Side-chain replacements in an antibody Fv against a bacterial nucleotidyltransferase domain-containing protein

The target is a bacterial nucleotidyltransferase domain-containing protein, or possibly one domain of it.

Target sequence: MRFGLSETEYEFITETIVKPLAAHGATVWCFGSRARGNNLRFSDLDLMVDAPADLQSQLDELAEQLVESNFPYKVDVVQLRNFAKAYLENFYRERVLWDSGLKSEKSQP

Starting heavy and light variable domains, each numbered sequentially: VH: QVQLVQSGAELKKPGSSVKVSCKASGYTFIDYDMNWVKQAPGQGLEWIGRINTYLDTAHYNQDFKDKATLTVDKSTNTAYMELSSLRSEDTAVYYCARIELGALDDWGQGTLVTVSS VL: DIQMTQSPSTLSASVGDRVTITCKASENIDDYLSWYQQKPGKAPKLLIYGADILHTGVPSRFSGSGSGTDFTLTISSLQPDDFATYYCGQFLDYLGTFGQGTKVEVK

Predicted starting complex, target first:
């Protein structure tokens, strides 16, 4: 089980969050307890988004989709550009790439 | 330990092209973007561009978008930079550098490209 | 594009001097500034990231400060090994820029 999620839960996040963000040139990482492998059953799913542009409007839309879904856990999606410096070392130590399954696509400058 | 080993020096004629390699070891290649930096003789550092090694997508300094092409080979953990239509002002040392924590924390040894007629 | 302006361009100093180099960004970059040292014929070496965090193995006489647009690298007591060229750099949003460099040379 990847990130302590069922296959259905993992696929839902992949299709709903990770693939749409990858289409905007973002790399998505899991961090926190689910990346460490010591999560509780209902632990938050913590996702970091690293992208060349500010994707806050896209993240706000995805958050709305998550609220409207029946996904059972809180999903916290933050952008690396906004992440507090004090926590960066821990993030880089813990992070695990969320494979979108997409082939690479060229992005424009 | 992290190592970035670049290909050797190149002597090229104007109008030709060159492809510089940067072979990475000691870390998970697709977890870190690779950057390329130019330093002309006696000059400062000039950022060329950055490639996302997982997505295989590159972003360029506007001054280099028609000059440089960044690619990766994930199977060999190698990043490449190709310079086209070489001119004398392309004579420089070129570095690859890994980005971590918003900084270029590990650098290749540099590759001298000399363009002379 | 974010412009990075270093001053001074050249600095003459003696061993034991306190050396200060400044870097100004044309836009707010929070604390995403890094400092590099380069000696002739060598690749640059990361000294400081996050404006004020020493990279592993960097002597404690080096320090960084600042946030927003104004940043400072300080060498508290210059040593013979510190005669080099120093660069600031930022790499936000997949757009990188360096300052033009500051050469620290023997007085």
């Amino acid at each position: 089980m990847r990130f302590g999620l069922s296959e259905t839960e993992y696929e839902f996040i992949t299709e709903t969050i990770v693939k749409p963000l990858a289409a905007h040139g973002a790399t998505v990482w899991c961090f926190g307890s689910r990346a460490r492998g010591n999560n509780l059953r209902f632990s938050d799913l913590d996702l970091m988004v690293d992208a060349p542009a500010d994707l806050q409007s896209q993240l706000d839309e995805l958050a709305e989709q998550l609220v409207e879904s029946n996904f059972p856990y809180k999903v916290d999606v933050v952008q690396l550009r906004n992440f507090a410096k004090a926590y960066l070392e821990n993030f880089y130590r813990e992070r695990v790439l969320w494979d979108s399954g997409l082939k690479s696509e060229k992005s424009q400058p | 330990q992290v190592q970035l080993v670049q290909s050797g020096a190149e002597l090229k004629k104007p109008g030709s092209s060159v492809k510089v390699s940067c072979k990475a070891s000691g870390y998970t290649f697709i977890d870190y973007d690779m950057n390329w930096v130019k330093q002309a003789p006696g000059q400062g550092l000039e950022w060329i561009g950055r490639i996302n090694t997982y997505l295989d997508t590159a972003h360029y300094n506007q001054d280099f978008k028609d000059k440089a092409t960044l690619t990766v080979d994930k199977s060999t953990n190698t990043a490449y930079m190709e310079l086209s239509s070489l001119r004398s002002e392309d004579t420089a040392v070129y570095y690859c550098a890994r980005i971590e924590l918003g900084a270029l924390d590990d650098w290749g040894q540099g590759t001298l490209v000399t363009v002379s007629s | 594009d974010i412009q990075m302006t270093q001053s001074p361009s050249t600095l003459s100093a003696s061993v034991g001097d306190r050396v200060t180099i400044t870097c100004k960004a044309s836009e707010n970059i929070d604390d995403y500034l890094s400092w590099y040292q380069q000696k002739p014929g060598k690749a640059p070496k990361l000294l400081i990231y996050g404006a004020d965090i020493l990279h592993t193995g960097v002597p404690s006489r080096f320090s960084g400060s600042g946030s927003g647009t104004d940043f400072t690298l300080t060498i508290s007591s210059l040593q013979p090994d510190d005669f080099a060229t120093y660069y600031c750099g930022q790499f936000l949003d997949y757009l990188g820029t360096f300052g033009q460099g500051t050469k620290v040379e023997v007085k």

All structures and binding effects described here are computed, and only experiments could confirm them.

1. Heavy N52H and heavy Y54R together are predicted to weaken binding relative to the starting design, which remains the baseline. Both sit in CDR-H2, where heavy N52 hydrogen-bonds to target T27. Heavy Y54 rests against target L97 and D99, forming hydrogen bonds with D99 and with the backbone of target S100. Arginine could in principle pair with the aspartate, but it lacks tyrosine's combination of a packing ring and a rigidly placed hydroxyl. The variant cannot be placed reliably on the target, so its contacts are unknown and neither replacement can be singled out.

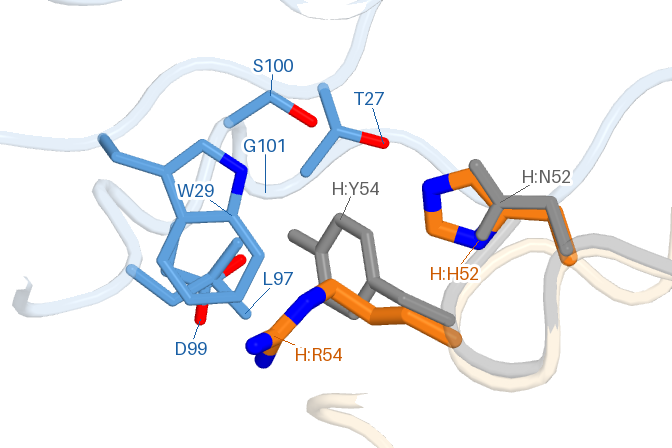
Heavy Y54R and N52H, laid onto the baseline pose near target T27, L97, D99 and S100, with old side chains gray, new ones orange and target residues blue. Throughout, dashed lines are the polar contacts of just the one model drawn; a bond that most other predictions lack is treated as absent in the text.

2. With heavy L55Y and light D93H, predicted affinity decreases and the baseline stands. Heavy L55, in CDR-H2, lies against target G25, while light D93, in CDR-L3, only grazes target P52 and R81. Glycine exposes the backbone to close approach, and leucine may fit that surface more easily than a longer, rigid tyrosine. Histidine also removes a negative charge near the target arginine. Both explanations are tentative, since the variant has no dependable pose.

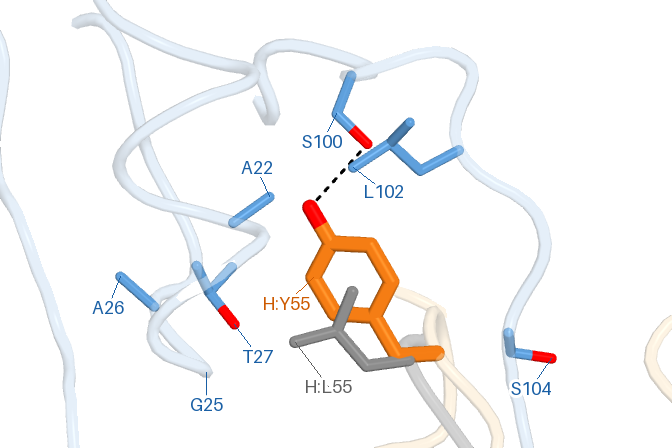
Heavy L55Y beside target A22, G25, A26 and T27.

3. Light D52W, made alone, ranks worse and is not kept. In the baseline this CDR-L2 aspartate forms a salt bridge with target K85, a lysine also engaged by light D31, G50 and I53. Tryptophan is bulky and uncharged and cannot keep the bridge. Although the new binding mode is uncertain, the result suggests that a small acidic partner suits this lysine better than a large ring.

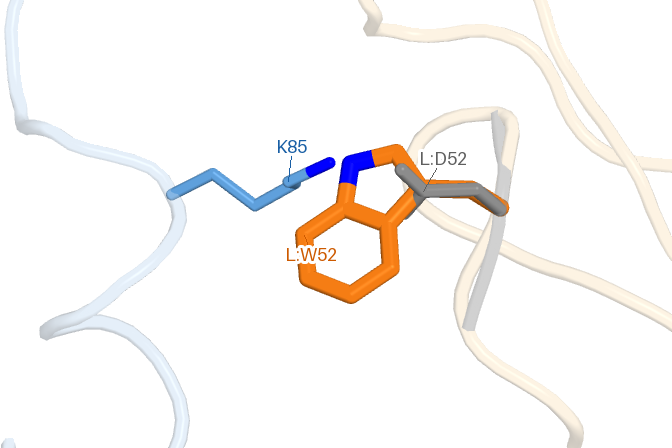
Light D52W, overlaid on the baseline pose next to target K85.

4. The pairing of heavy N52V with light Y32N lowers predicted affinity, leaving the baseline unchanged. Valine has no polar side-chain group to maintain the hydrogen bond from heavy N52 to target T27. Light Y32, in CDR-L1, hydrogen-bonds to the backbone of target F83, and asparagine is probably too short to span the same distance. No reliable complex emerges, and this round cannot show which replacement matters more.

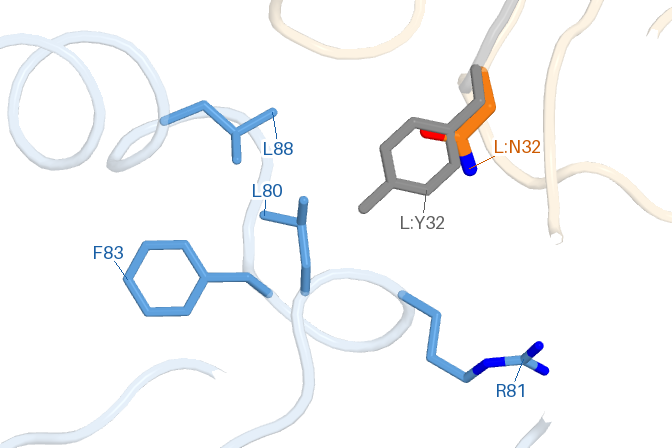
Light Y32N, superimposed on the baseline pose near target L80, R81, F83 and L88.

5. Heavy D31V with heavy T57E also ranks worse, and both are dropped. Heavy D31, in CDR-H1, packs against target W29 and uses its backbone to hydrogen-bond to target R95. Valine retains the backbone groups, but its branched shape may fit differently against the tryptophan. Heavy T57, in CDR-H2, has no persistent target contact, so glutamate adds charge without an evident partner. With the variant's placement unresolved, the cause remains open.

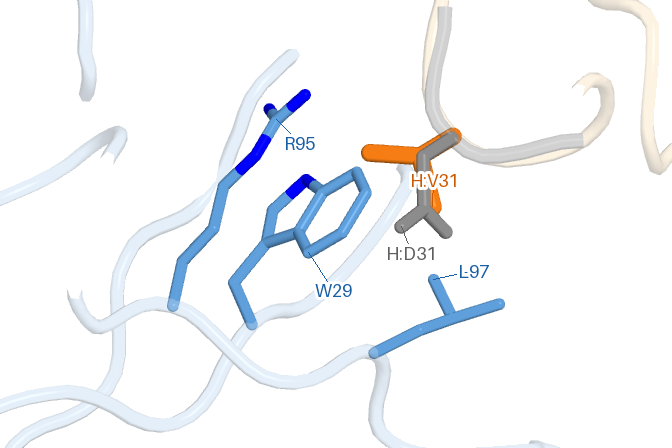
Heavy D31V, placed on the baseline pose beside target W29, R95 and L97.

6. Heavy L55W and light I53T are predicted to weaken binding, so the starting design is still the baseline. Tryptophan puts a much larger side chain where leucine meets target G25. In CDR-L2, threonine shrinks the nonpolar surface that light I53 offers to target K85, whose long hydrocarbon stem can take part in packing. Either could be costly, but the model yields no trustworthy arrangement from which to judge.

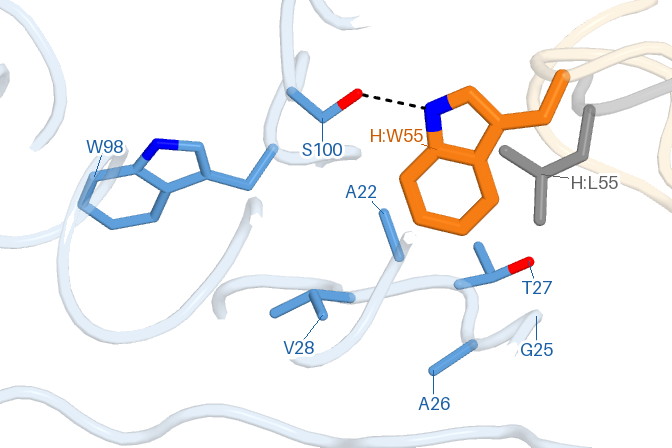
Heavy L55W near target A22, G25, A26, T27 and W98.

7. When heavy G102F is combined with light Y49E, predicted affinity increases greatly, and this variant becomes the baseline. Heavy G102, in CDR-H3, makes no lasting contact, whereas phenylalanine reaches target L80. This extends the nonpolar contact of the loop, where heavy L101 already meets target L88 and Y92. Light Y49, a framework residue, gives up its hydrogen bond to target E89, and the glutamate finds no stable partner. Elsewhere, heavy N52 loses its hydrogen bond to target T27, while heavy Y54 and L55 now pack against that threonine. The phenylalanine is the more plausible source of the gain, though neither replacement is tested alone.

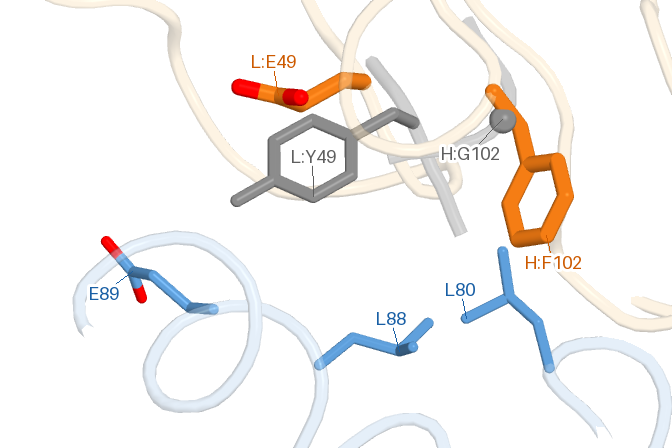
Heavy G102F and light Y49E with target L80, L88 and E89.

8. Heavy L55R with light D30N ranks far worse than the new baseline and is discarded. Heavy L55 now lies along target G25, A26 and T27, an uncharged stretch that offers arginine no acidic partner. Light D30, in CDR-L1, has no consistent contact to lose, although removing its charge could act indirectly. The variant's pose is too uncertain to explain the size of the decline or to apportion it.

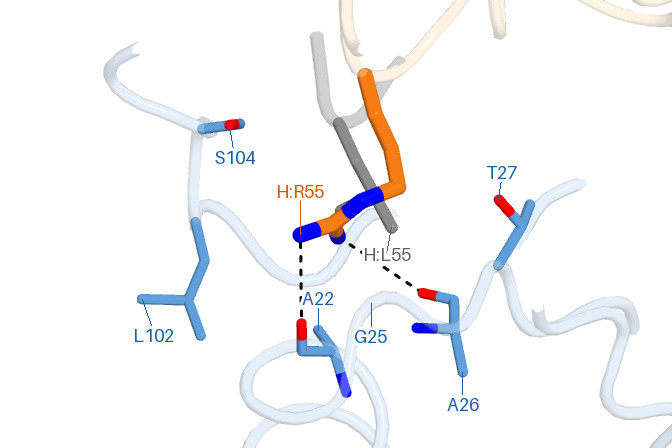
Heavy L55R facing target A22, G25, A26, T27 and L102.

9. Predicted affinity decreases with heavy N52T and heavy H59W, and the baseline is retained. The contacts of these CDR-H2 positions hardly change: threonine brushes target T27 as asparagine does, and tryptophan packs against target P52 as histidine does. However, heavy Y54 and L55 both lose their packing against target T27. The replacements may shift the loop enough to loosen these neighbours, with the larger ring gaining no new partner in return.

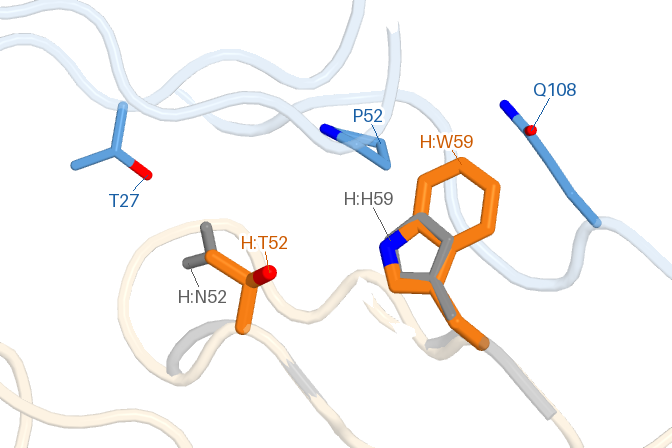
Heavy H59W and N52T with target T27, P52 and Q108.

10. Light D52H and light Y94F together are predicted to weaken binding substantially, and neither is carried forward. Histidine removes the negative charge that pairs light D52 with target K85. Light Y94, in CDR-L3, packs against target A51 and P52 and hydrogen-bonds to target D50. Phenylalanine preserves the ring but lacks the hydroxyl. Loss of these polar interactions is a reasonable explanation, consistent with round 3, although no credible pose is available to check it.

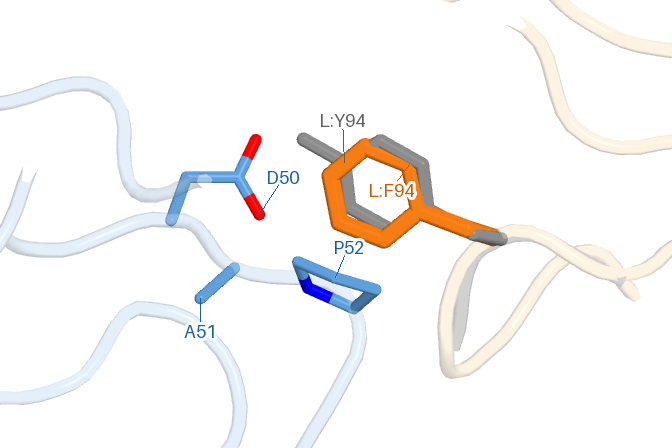
Light Y94F next to target D50, A51 and P52.

11. Heavy D31Y with light D93N ranks better and becomes the baseline. Heavy Y31 keeps the aspartate's packing against target W29 and its backbone hydrogen bond to target R95. It also reaches target L97, packing against it and hydrogen-bonding to its backbone. Tyrosine suits a site where nonpolar side chains lie beside an available backbone group. Light D93, which in the preceding baseline forms a salt bridge with target R81, becomes an asparagine that only skims the arginine. The contacts point to the tyrosine as the likelier contributor, but the improvement belongs to the pair.

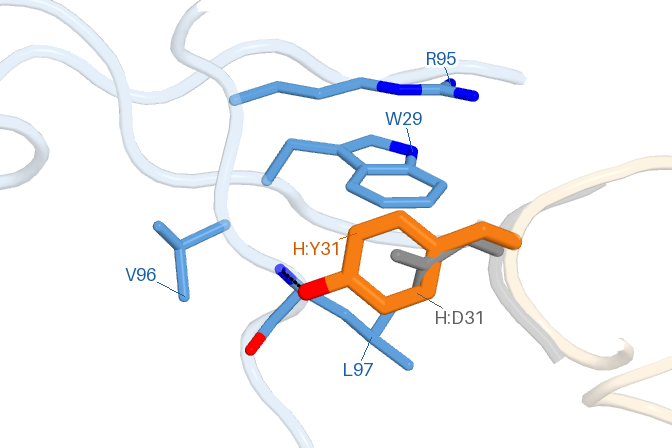
Heavy D31Y among target W29, R95, V96 and L97.

12. On its own, heavy Y31E decreases predicted affinity, so the tyrosine stays. Glutamate preserves the packing against target W29 and the backbone hydrogen bond to target R95, but loses both the packing and the hydrogen bond at target L97. Its contacts thus resemble those of the original aspartate. This comparison isolates heavy position 31 and supports the inference that tyrosine's reach to target L97 is valuable.

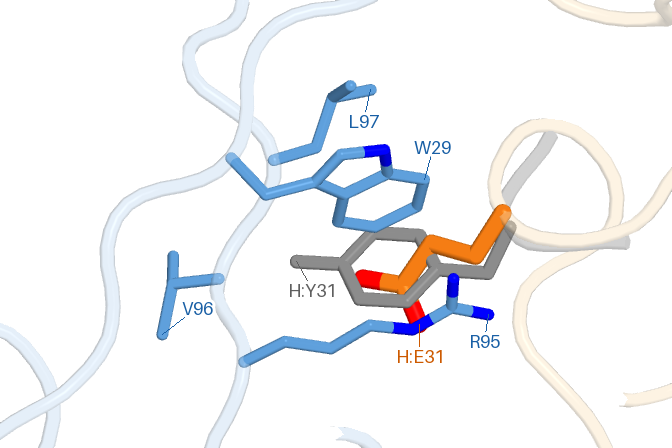
Heavy Y31E among target W29, R95, V96 and L97.

13. The variant carrying heavy L55W and heavy D56Q ranks far worse and is set aside. Tryptophan packs against target A22 and L102 and hydrogen-bonds to the backbone of target A26, but gives up leucine's packing along target G25, A26 and T27. Its neighbour in CDR-H2, heavy Q56, makes only glancing contact with target K106, where the aspartate has no regular partner. The tryptophan's new contacts may be a poor exchange for leucine's fit, though the lost charge at heavy position 56 could also contribute.

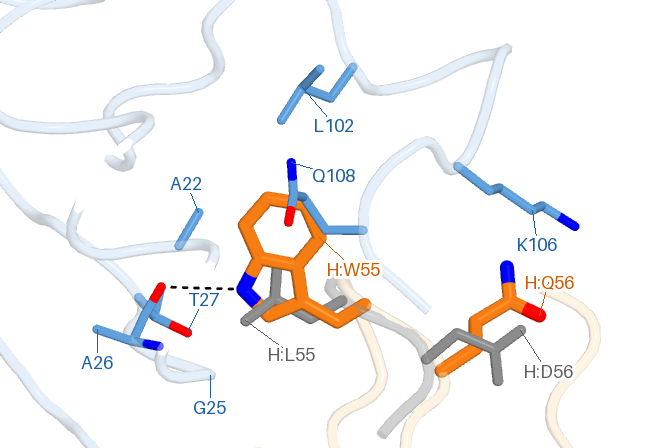
Heavy L55W and D56Q near target A22, G25, A26, T27, L102 and K106.

14. Heavy N52V, now made alone, is predicted to strengthen binding and joins the baseline. Valine, like the asparagine before it, scarcely meets target T27, so direct contact does not explain the gain. Elsewhere, heavy Y54 adds a hydrogen bond to the backbone of target G101, and light Y94 adds packing against target D50 and a hydrogen bond to its backbone. Valine may subtly change how the Fv sits, although shape alone is not a sufficient explanation, since the similarly branched threonine is part of a worse variant in round 9. The contrast with round 4 could reflect the accompanying light Y32N there, or the fact that heavy N52 then still had a hydrogen bond to lose.

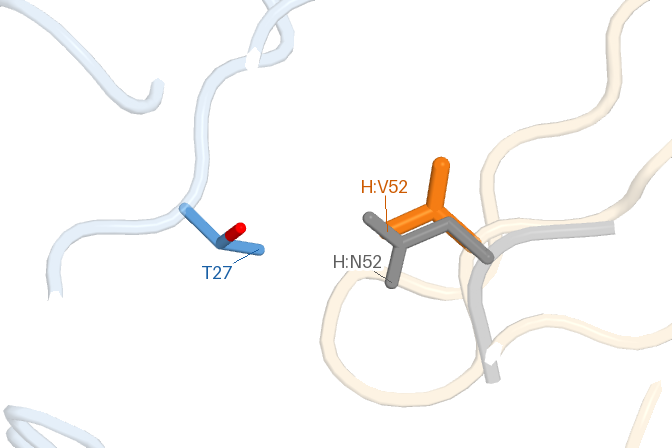
Heavy N52V beside target T27.

15. Heavy L55R, without a second replacement, ranks worse, and leucine is retained. Arginine packs against target A22 and G25 and hydrogen-bonds to the backbones of target A22 and A26, but loses leucine's contact with target T27. Heavy Y32 gains packing against target Y92, while heavy I30 loses its packing against target L97 and heavy Y54 loses its hydrogen bond to target G101. The longer side chain appears to gain its own hydrogen bonds at the expense of nearby contacts. This agrees with the paired rounds, in which no variant with a larger residue here improves on leucine.

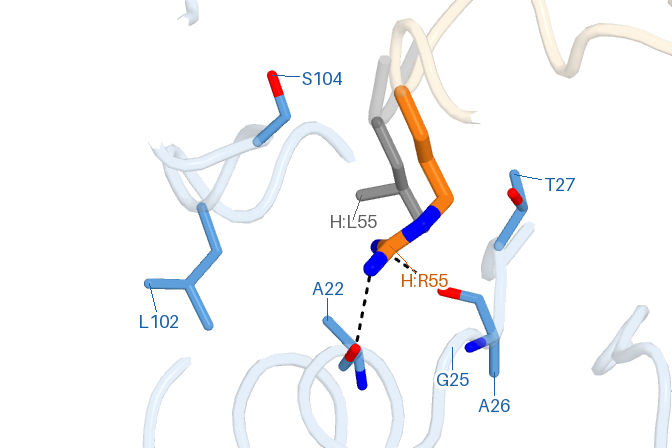
Heavy L55R against target A22, G25, A26, T27 and L102.

The best design overall is the baseline from round 14, which carries heavy D31Y, N52V and G102F with light Y49E and D93N. It ranks far better than the starting design, and its interface is predicted with moderate confidence.

Final sequences: VH: QVQLVQSGAELKKPGSSVKVSCKASGYTFIYYDMNWVKQAPGQGLEWIGRIVTYLDTAHYNQDFKDKATLTVDKSTNTAYMELSSLRSEDTAVYYCARIELFALDDWGQGTLVTVSS VL: DIQMTQSPSTLSASVGDRVTITCKASENIDDYLSWYQQKPGKAPKLLIEGADILHTGVPSRFSGSGSGTDFTLTISSLQPDDFATYYCGQFLNYLGTFGQGTKVEVK

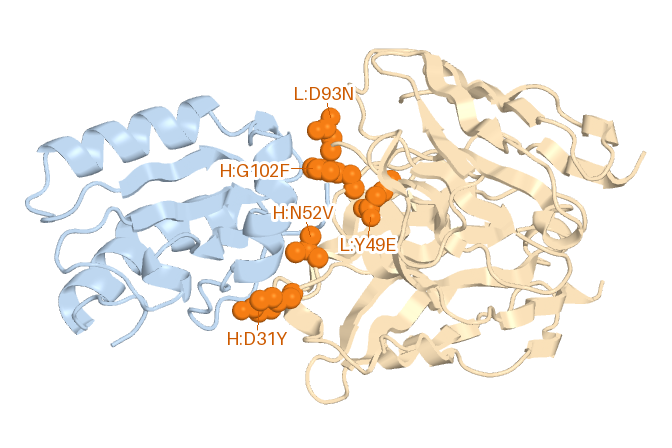
The whole final complex, with the target pale blue, the binder pale orange and side chains that differ from the start shown as orange spheres.

On the heavy chain, the predictions favor aromatic and aliphatic side chains at most of the positions that carry the interface. Tyrosine at heavy 31 covers target W29, V96 and L97, supported by heavy I30. Tyrosine at heavy 54 packs against target T27, L97 and D99 and hydrogen-bonds to D99 and the backbone from target S100 to L102. Leucine at heavy 55 fits target G25 and T27, valine at heavy 52 seems to help indirectly, and heavy H59 meets target P52. In CDR-H3, heavy E100 and L101 pack against target Y92, with L101 also meeting target L88, while heavy F102 reaches target L80.

On the light chain, the predictions favor keeping polar partners. In the final model, target K85 forms a salt bridge with light D31 and a hydrogen bond with the backbone of light G50. Light N93 hydrogen-bonds to target R81, and light Y94 combines hydrogen bonds to target D50 with packing from D50 to P52. Aspartate is also preferred at light 52, although its earlier salt bridge is not among the final contacts.

The clearest replacements to avoid, each tested alone, are glutamate at heavy 31, arginine at heavy 55 and tryptophan at light 52. Paired rounds give weaker grounds for avoiding large aromatics at heavy 55 and for leaving the tyrosines at heavy 54, light 32 and light 94 in place. Overall, the predictions favor side chains that add packing or hydrogen bonds while preserving the contacts of their neighbours.